Scientist: The target is a lipid/polyisoprenoid-binding YceI-like domain-containing protein from Actinomycetes.

Target sequence: MQNINGTYTLDASHSRVGFVARHAMVTKVRGHFNDAEATITIGEDSTVNGTVQSASIDTGNAERDAHVRGEDFFHVEEFPTITFESTEISINGNEAKVKGNLTIKGTTKPVTFNVEINGVAEDPFGNTRLGFEASTKINRKDFGIDFNAPLNTGGMLVSEEIKLEIEGSAIRQS

Starting minibinder: GPPLTKEEAREIAEQVIERIRNTEAGEILTEFAENSLANFQAGKIDKRRFILILVEIAGDNEPAMEVVRAAIRRYLN

The two are predicted to dock like this:
């Protein structure tokens, strides 16, 4: 691995901050947030801090997006941001584990992202870019996202387990 | 918006079901729609919750979503 030390800013136009939920117990619904910012510092004391605007949710379905912005899900008028603040980062070759505090809808829970560092390269404009993929799983009810349409037989219309998936490109600032 | 009657809710649910029944997961989605209708008619959920559940049931099925969109305009605006 090249020396990747530095402070990087997420390039939102070349990144995807996404999620996956199971729908009707058998299919998957995918979405992403169009407005996300993050600062990544890699070095002796590595950190990651990120902020997502919850109103920027995009599932490709305007009616669902309006519903998800409402009080049963993100309730964006009261909780406009989703945030992540790292607490411990370990890097082993091209893999990392990023532990931190994820805050959704006013509730903060510890999560661990599993990260693959795809590399560092210079782009045509002379920027040094860090490429990475990160994922974790959460339970939406732990954060008070409590849309509930059960069957009498116990199934859920929208899964409680949500996979968070990030494909990222970040530009070194220093 | 105006109140949603039990008969109007049944008509909306039936129209959604008609459009989803022959799709992937159509049988399961029909069960969710019927359960949601029963809960609305029993007073366990209000019109807003009933219609929002139908948004999730319709999903990316545009013919079904057109039914739900009309209900949103009439009863939730």
């Amino acid at each position: 691995m090249q020396n990747i030390n530095g402070t990087y800013t997420l390039d939102a136009s070349h990144s995807r901050v996404g999620f996956v939920a199971r729908h009707a117990m058998v299919t998957k619904v995918r979405g992403h947030f169009n407005d996300a910012e993050a600062t990544i510092t890699i070095g002796e004391d590595s950190t990651v801090n990120g902020t997502v605007q919850s109103a920027s949710i995009d599932t490709g379905n305007a009616e669902r997006d309006a519903h998800v912005r409402g009080e049963d899900f993100f309730h964006v008028e009261e909780f406009p941001t989703i945030t992540f603040e790292s607490t411990e980062i370990s890097i082993n070759g091209n893999e990392a584990k990023v532990k931190g505090n994820l805050t959704i809808k006013g509730t903060t829970k510890p999560v661990t992202f599993n990260v693959e560092i795809n590399g560092v390269a210079e782009d045509p404009f002379g920027n040094t870019r860090l490429g990475f993929e990160a994922s974790t799983k959460i339970n939406r009810k732990d954060f008070g996202i409590d849309f509930n349409a059960p069957l009498n037989t116990g199934g859920m219309l929208v899964s409680e387990e949500i996979k968070l998936e990030i494909e990222g490109s970040a530009i070194r600032q220093s | 918006g105006p109140p949603l009657t039990k008969e109007e809710a049944r008509e909306i649910a039936e129209q959604v079901i008609e459009r989803i029944r022959n799709t992937e997961a159509g049988e399961i989605l029909t069960e969710f729609a019927e359960n949601s209708l029963a809960n609305f008619q029993a007073g366990k959920i209000d019109k807003r919750r009933f219609i929002l559940i139908l948004v999730e049931i319709a999903g990316d099925n545009e013919p079904a979503m057109e039914v739900v969109r009309a209900a949103i305009r009439r009863y939730l605006n």

Every structure and effect on binding here comes from computation, not measurement.

What does the first step, I28Q in the binder's second helix, do?

Colleague: Predicted binding is essentially unchanged. With either the hydrophobic isoleucine or the polar glutamine, the binder cannot be placed reliably on the target. The starting design remains the template, the best design so far, on which each edit is made.

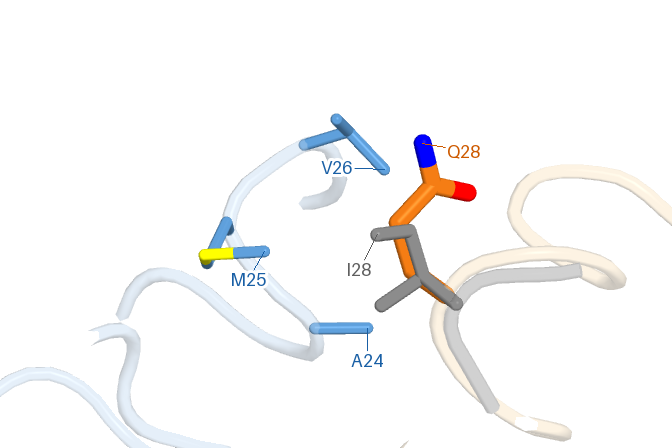
Edit I28Q, with the old side chain gray, the new one orange, and target Ala24, Met25 and Val26 blue. Here and below, any dashes link polar atoms that lie close in one sampled model; the discussion ignores those that don't recur across predictions.

Scientist: What about R49M+E56D, in the third helix?

Colleague: Predicted affinity holds about level, so the template stays. Met49 lies against target Phe147, while Asp56 touches target Leu157 and hydrogen-bonds through its backbone to target His23. The template offers no dependable contacts for comparison.

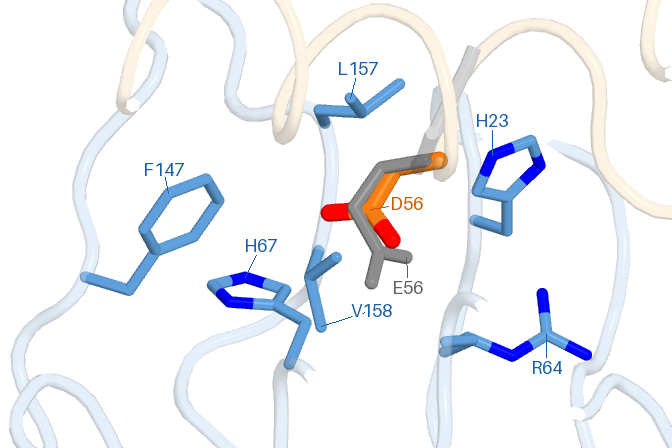
Edit E56D, with target His23, Phe147 and Leu157.

Scientist: And D60Y, in the following loop?

Colleague: Predicted binding is improved, and this becomes the template. Where Asp60 had no reliable placement, Tyr60 lies along target Thr59, Gly60 and Asn61, hydrogen-bonding to the target's Thr59 backbone and Arg64. A broad ring with a polar tip plausibly suits this target loop.

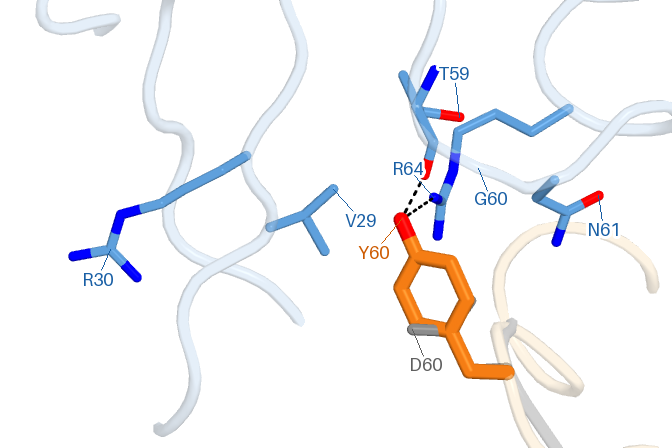
Edit D60Y, with target Thr59, Gly60, Asn61 and Arg64.

Scientist: How does I53V fare, in the third helix?

Colleague: The predicted effect is neutral, and Ile53 stays. Both side chains meet target Phe147 and Ala149, so isoleucine's extra carbon seems to matter little.

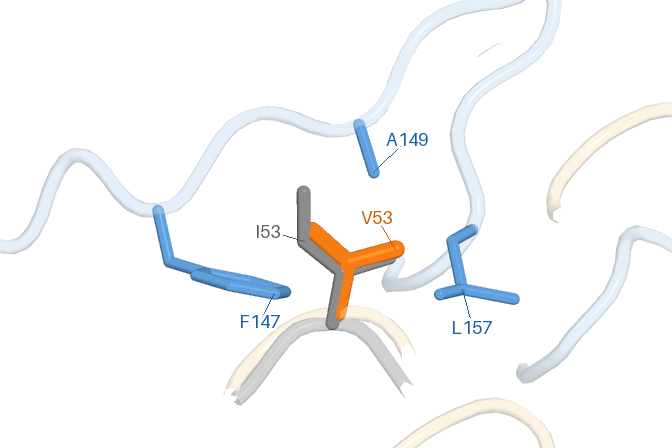
Edit I53V, with target Phe147 and Ala149.

Scientist: What comes of R49H+E56W?

Colleague: Predicted affinity rises sharply, and both edits enter the template. Arg49 only grazed the target, whereas His49 rests on target Phe147 and hydrogen-bonds to the backbone of target Asn148.

Trp56 gives up Glu56's salt bridge to target Arg64 but keeps the backbone bond to target His23 and the packing on target Phe147, Leu157 and Val158. It adds packing against the target's Val29, Arg64, Val68 and Phe73, and a hydrogen bond to target His67. Elsewhere, binder Phe32 gains target Ala24 and Gly155, while binder Tyr60 leaves target Asn61. The indole appears to fill a largely hydrophobic pocket, though neither edit can be credited alone.

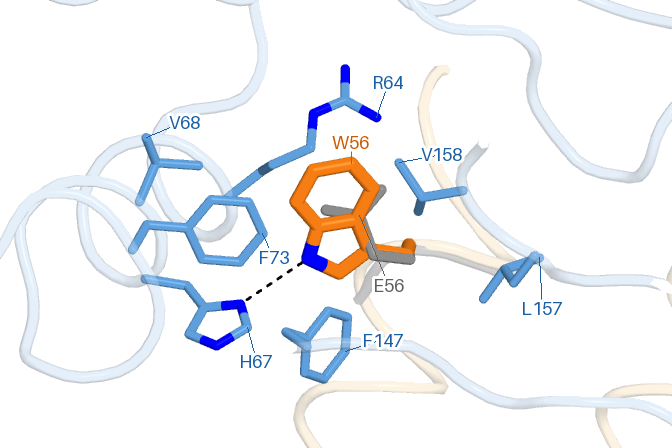
Edit E56W, with target Arg64, His67, Val68, Phe73 and Phe147.

Scientist: What does A25N do, in the loop before the second helix?

Colleague: Predicted binding is reduced, so Ala25 stays. Alanine skims target Val26 and Thr27, and asparagine settles against Val26. However, binder Ile28 trades target Ala24 and Val26 for Met25, and binder Leu29 loses target Ala24. The larger, polar side chain may disturb its neighbours' fit.

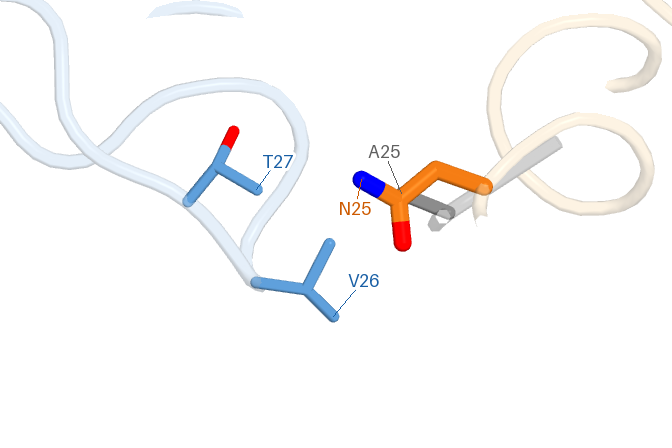
Edit A25N, with target Val26 and Thr27.

Scientist: And F32Y, in the second helix?

Colleague: Predicted affinity hardly moves, and the template keeps Phe32. Its ring sits among target Ala24, Ala149, Leu151, Gly155, Met156 and Leu157. Tyrosine exchanges Gly155 for target Pro150 and hydrogen-bonds to the backbones of Met156 and Leu157, while binder Trp56 loses Leu157. The new bonds may only offset that loss and the cost of burying a hydroxyl.

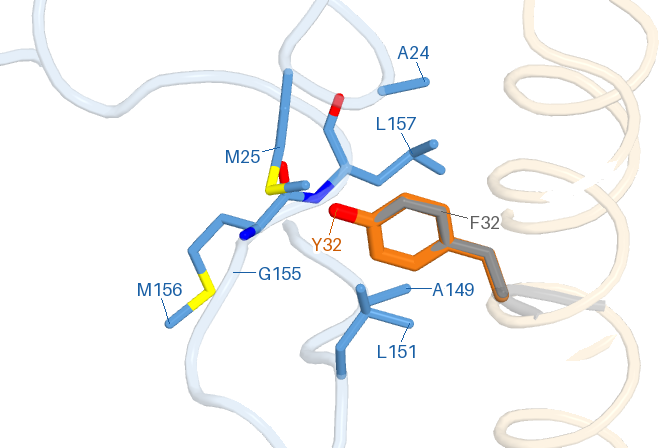
Edit F32Y, with target Ala24, Ala149, Met156 and Leu157.

Scientist: What about M65K, in the fourth helix?

Colleague: Predicted binding is about unchanged, so the edit is left behind. Met65 leans on target Glu63, which lysine only brushes, and binder Tyr60 loses packing against target Arg64. Those contacts seem to carry little weight.

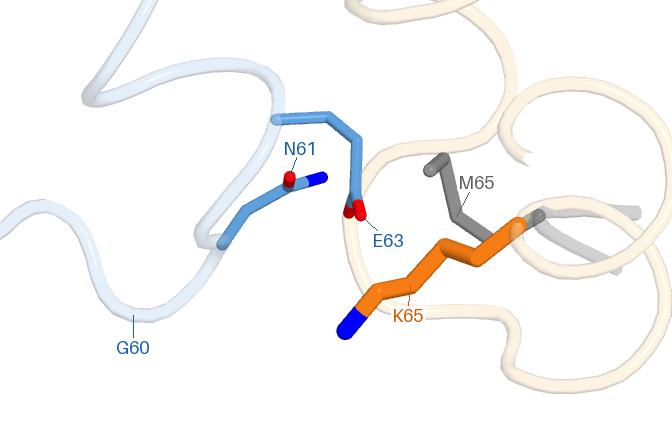
Edit M65K, with target Gly60, Asn61 and Glu63.

Scientist: And R69Y, a turn further along?

Colleague: Predicted affinity falls steeply, and Arg69 stays. Both residues touch target Glu63, but only arginine forms a salt bridge with it. Losing that charge pairing is the likely cause.

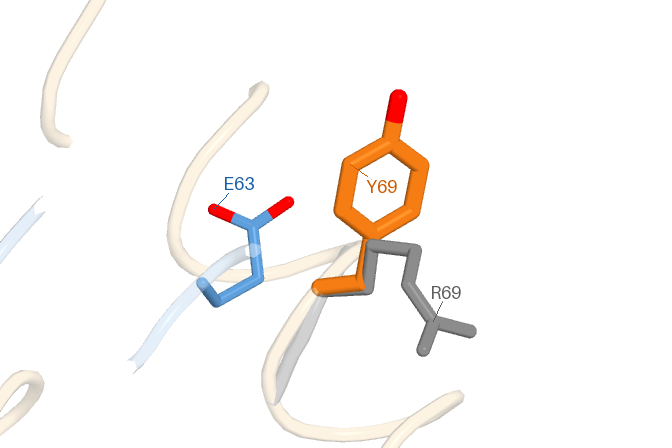
Edit R69Y, with target Glu63.

Scientist: How does the step with L52H go, in the third helix?

Colleague: The predicted effect is positive, and His52 joins the template. Leu52 contacted target His67, while histidine reaches target Phe147 as well. Its flat, polar ring may fit better between these aromatic residues. Binder Ile28 also shifts from target Ala24 and Val26 to Met25, and binder Tyr60 loses packing on target Arg64. The same Ile28 shift accompanied A25N, so it cannot by itself explain either result.

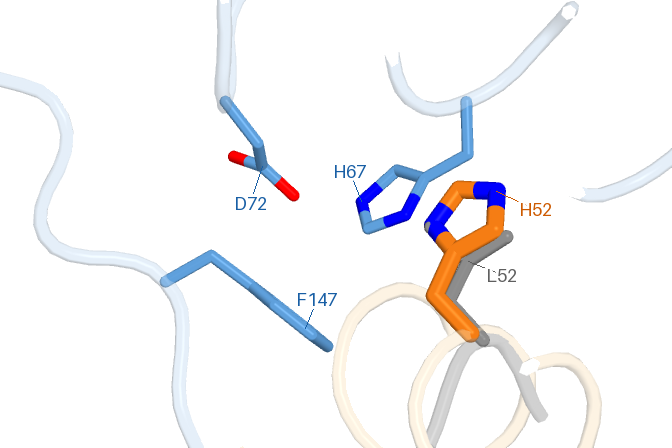
Edit L52H, with target His67, Asp72 and Phe147.

Scientist: What does E31D do, in the second helix?

Colleague: It leaves predicted binding much the same, and Glu31 stays. Either acid makes only glancing contact with target Leu151, suggesting a peripheral position.

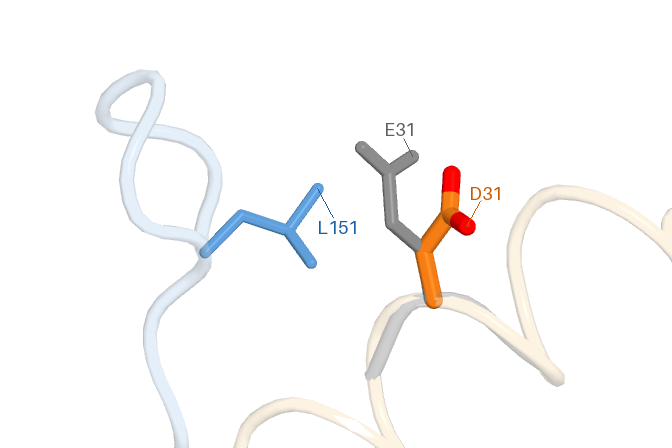
Edit E31D, with target Leu151.

Scientist: And N35R, on the same helix?

Colleague: Predicted affinity is roughly steady, so the template stands. Asn35 hydrogen-bonds to the target's Pro150 backbone and Asn152, and touches target Leu151. Arginine engages only Asn152, and binder Phe32 loses target Pro150. The contacts do not explain why these losses are tolerated.

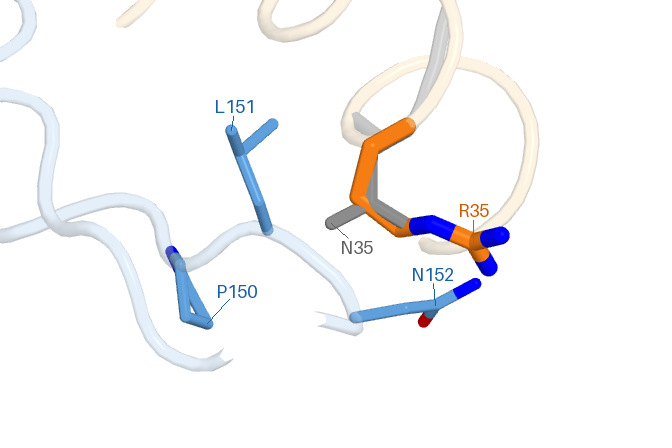
Edit N35R, with target Pro150, Leu151 and Asn152.

Scientist: What happens with A25D?

Colleague: Predicted affinity decreases, and the edit is dropped. Aspartate, like alanine, scarcely reaches target Val26 and Thr27, so contacts offer no explanation. Together with A25N, it suggests that this loop position prefers something small and nonpolar.

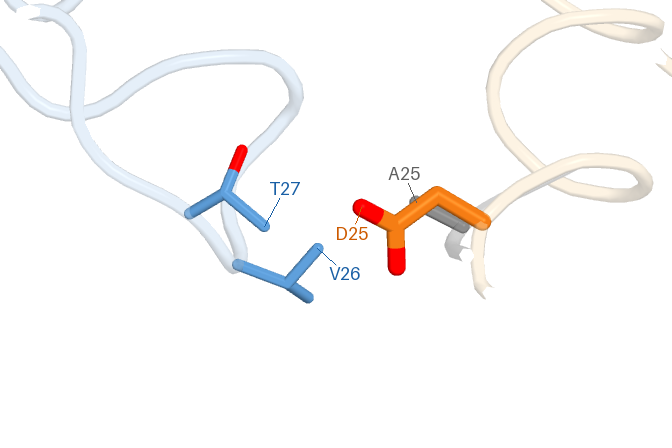
Edit A25D, with target Val26 and Thr27.

Scientist: What about L29K+F32Y, both in the second helix?

Colleague: The predicted effect is strongly negative, and neither is kept. Lys29, like Leu29, just skirts target His23 and Ala24. Tyr32 bonds to the backbone of target Met156 but loses target Pro150 and Gly155. Binder Ile28 also loses target Met25, and binder Ile57 loses target Leu157. F32Y alone was neutral on an earlier template, so suspicion falls on the lysine, whose charge may upset local packing, or on the combination.

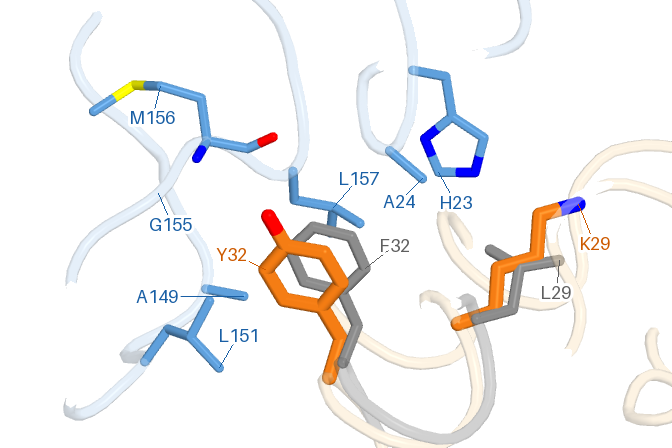
Edits L29K+F32Y, with target His23, Ala24, Met156 and Leu157.

Scientist: And H52S+R69N?

Colleague: Predicted binding is greatly reduced, so the template is retained. Ser52 still touches target His67 and Phe147, though it offers less surface than histidine. Asn69 stays against target Glu63 but replaces the salt bridge with a hydrogen bond, and binder Ile28 loses target Met25. The missing charge echoes R69Y, but this step cannot separate the two edits.

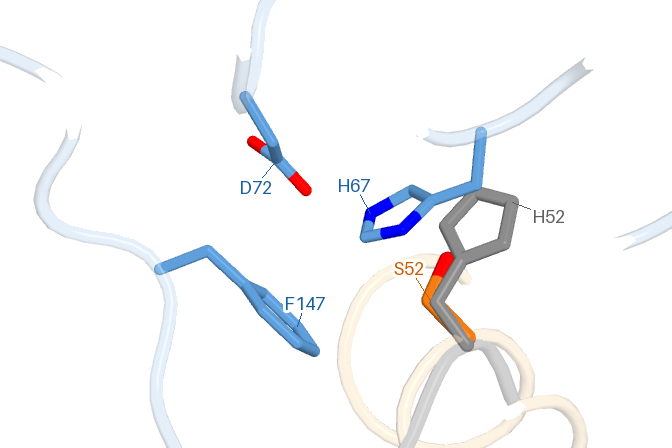
Edit H52S, with target His67, Asp72 and Phe147.

Scientist: How does V55A fare, in the third helix?

Colleague: Predicted affinity falls a long way, and Val55 stays. Valine nestles against target Glu63 and Arg64, while alanine makes no lasting contact. Binder Phe32 also loses target Pro150, and binder His52 loses target Phe147. Valine's branches probably cover the nonpolar stems of those charged residues and help seat the helix.

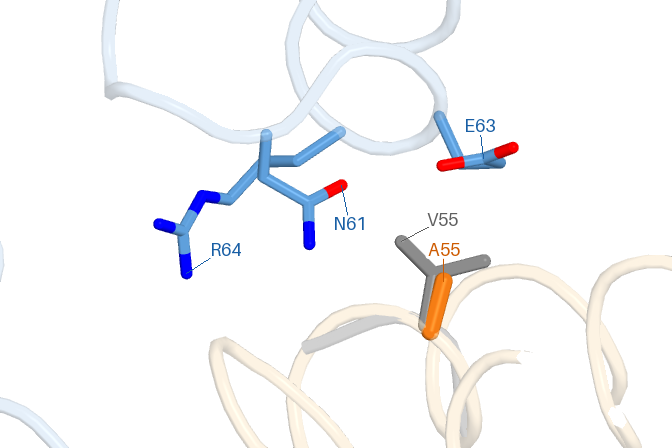
Edit V55A, with target Asn61, Glu63 and Arg64.

Scientist: What does F32W do?

Colleague: The predicted effect is negative, so Phe32 is kept. Tryptophan gains target Met25 and a hydrogen bond to the backbone of target Ala149, but loses target Pro150 and Gly155. Binder Ile28 parts from Met25, and binder His52 from target Phe147. The double ring may be too bulky for a site that accepts phenylalanine or tyrosine.

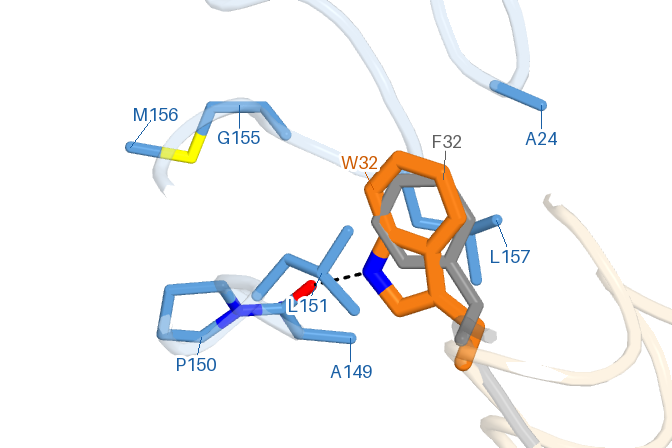
Edit F32W, with target Ala149, Pro150, Leu151 and Gly155.

Scientist: Which design is best overall?

Colleague: The one carrying R49H+L52H+E56W+D60Y. Its predicted binding is greatly improved over the start, and its interface is modelled with confidence.

Final sequence: GPPLTKEEAREIAEQVIERIRNTEAGEILTEFAENSLANFQAGKIDKRHFIHILVWIAGYNEPAMEVVRAAIRRYLN

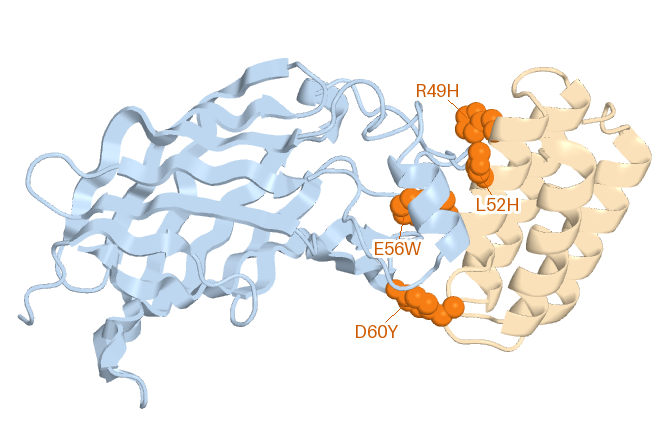
The final complex, with the target pale blue, the binder pale orange, and side chains that differ from the start as orange spheres.

Scientist: So what does this target want from a binder?

Colleague: The predictions favor an aromatic centre on the third helix. Binder Trp56 occupies the pocket around target Val68, Phe73 and Phe147, while binder His49, which arrived with it, and His52 also meet Phe147, beside isoleucine or valine at binder position 53. On one flank, they favor a single aromatic ring at binder position 32, against the target loop from Ala149 to Leu157. On the other, they favor Tyr60 bonding to target Thr59 and Arg64, Val55 supplying hydrophobic bulk, and a positive Arg69 paired with target Glu63.

Binder positions 31, 35 and 65 tolerate the edits tried. The predictions argue against shrinking Val55, removing Arg69's charge, enlarging Phe32 to tryptophan, putting asparagine or aspartate at position 25, and combining Lys29 with Tyr32.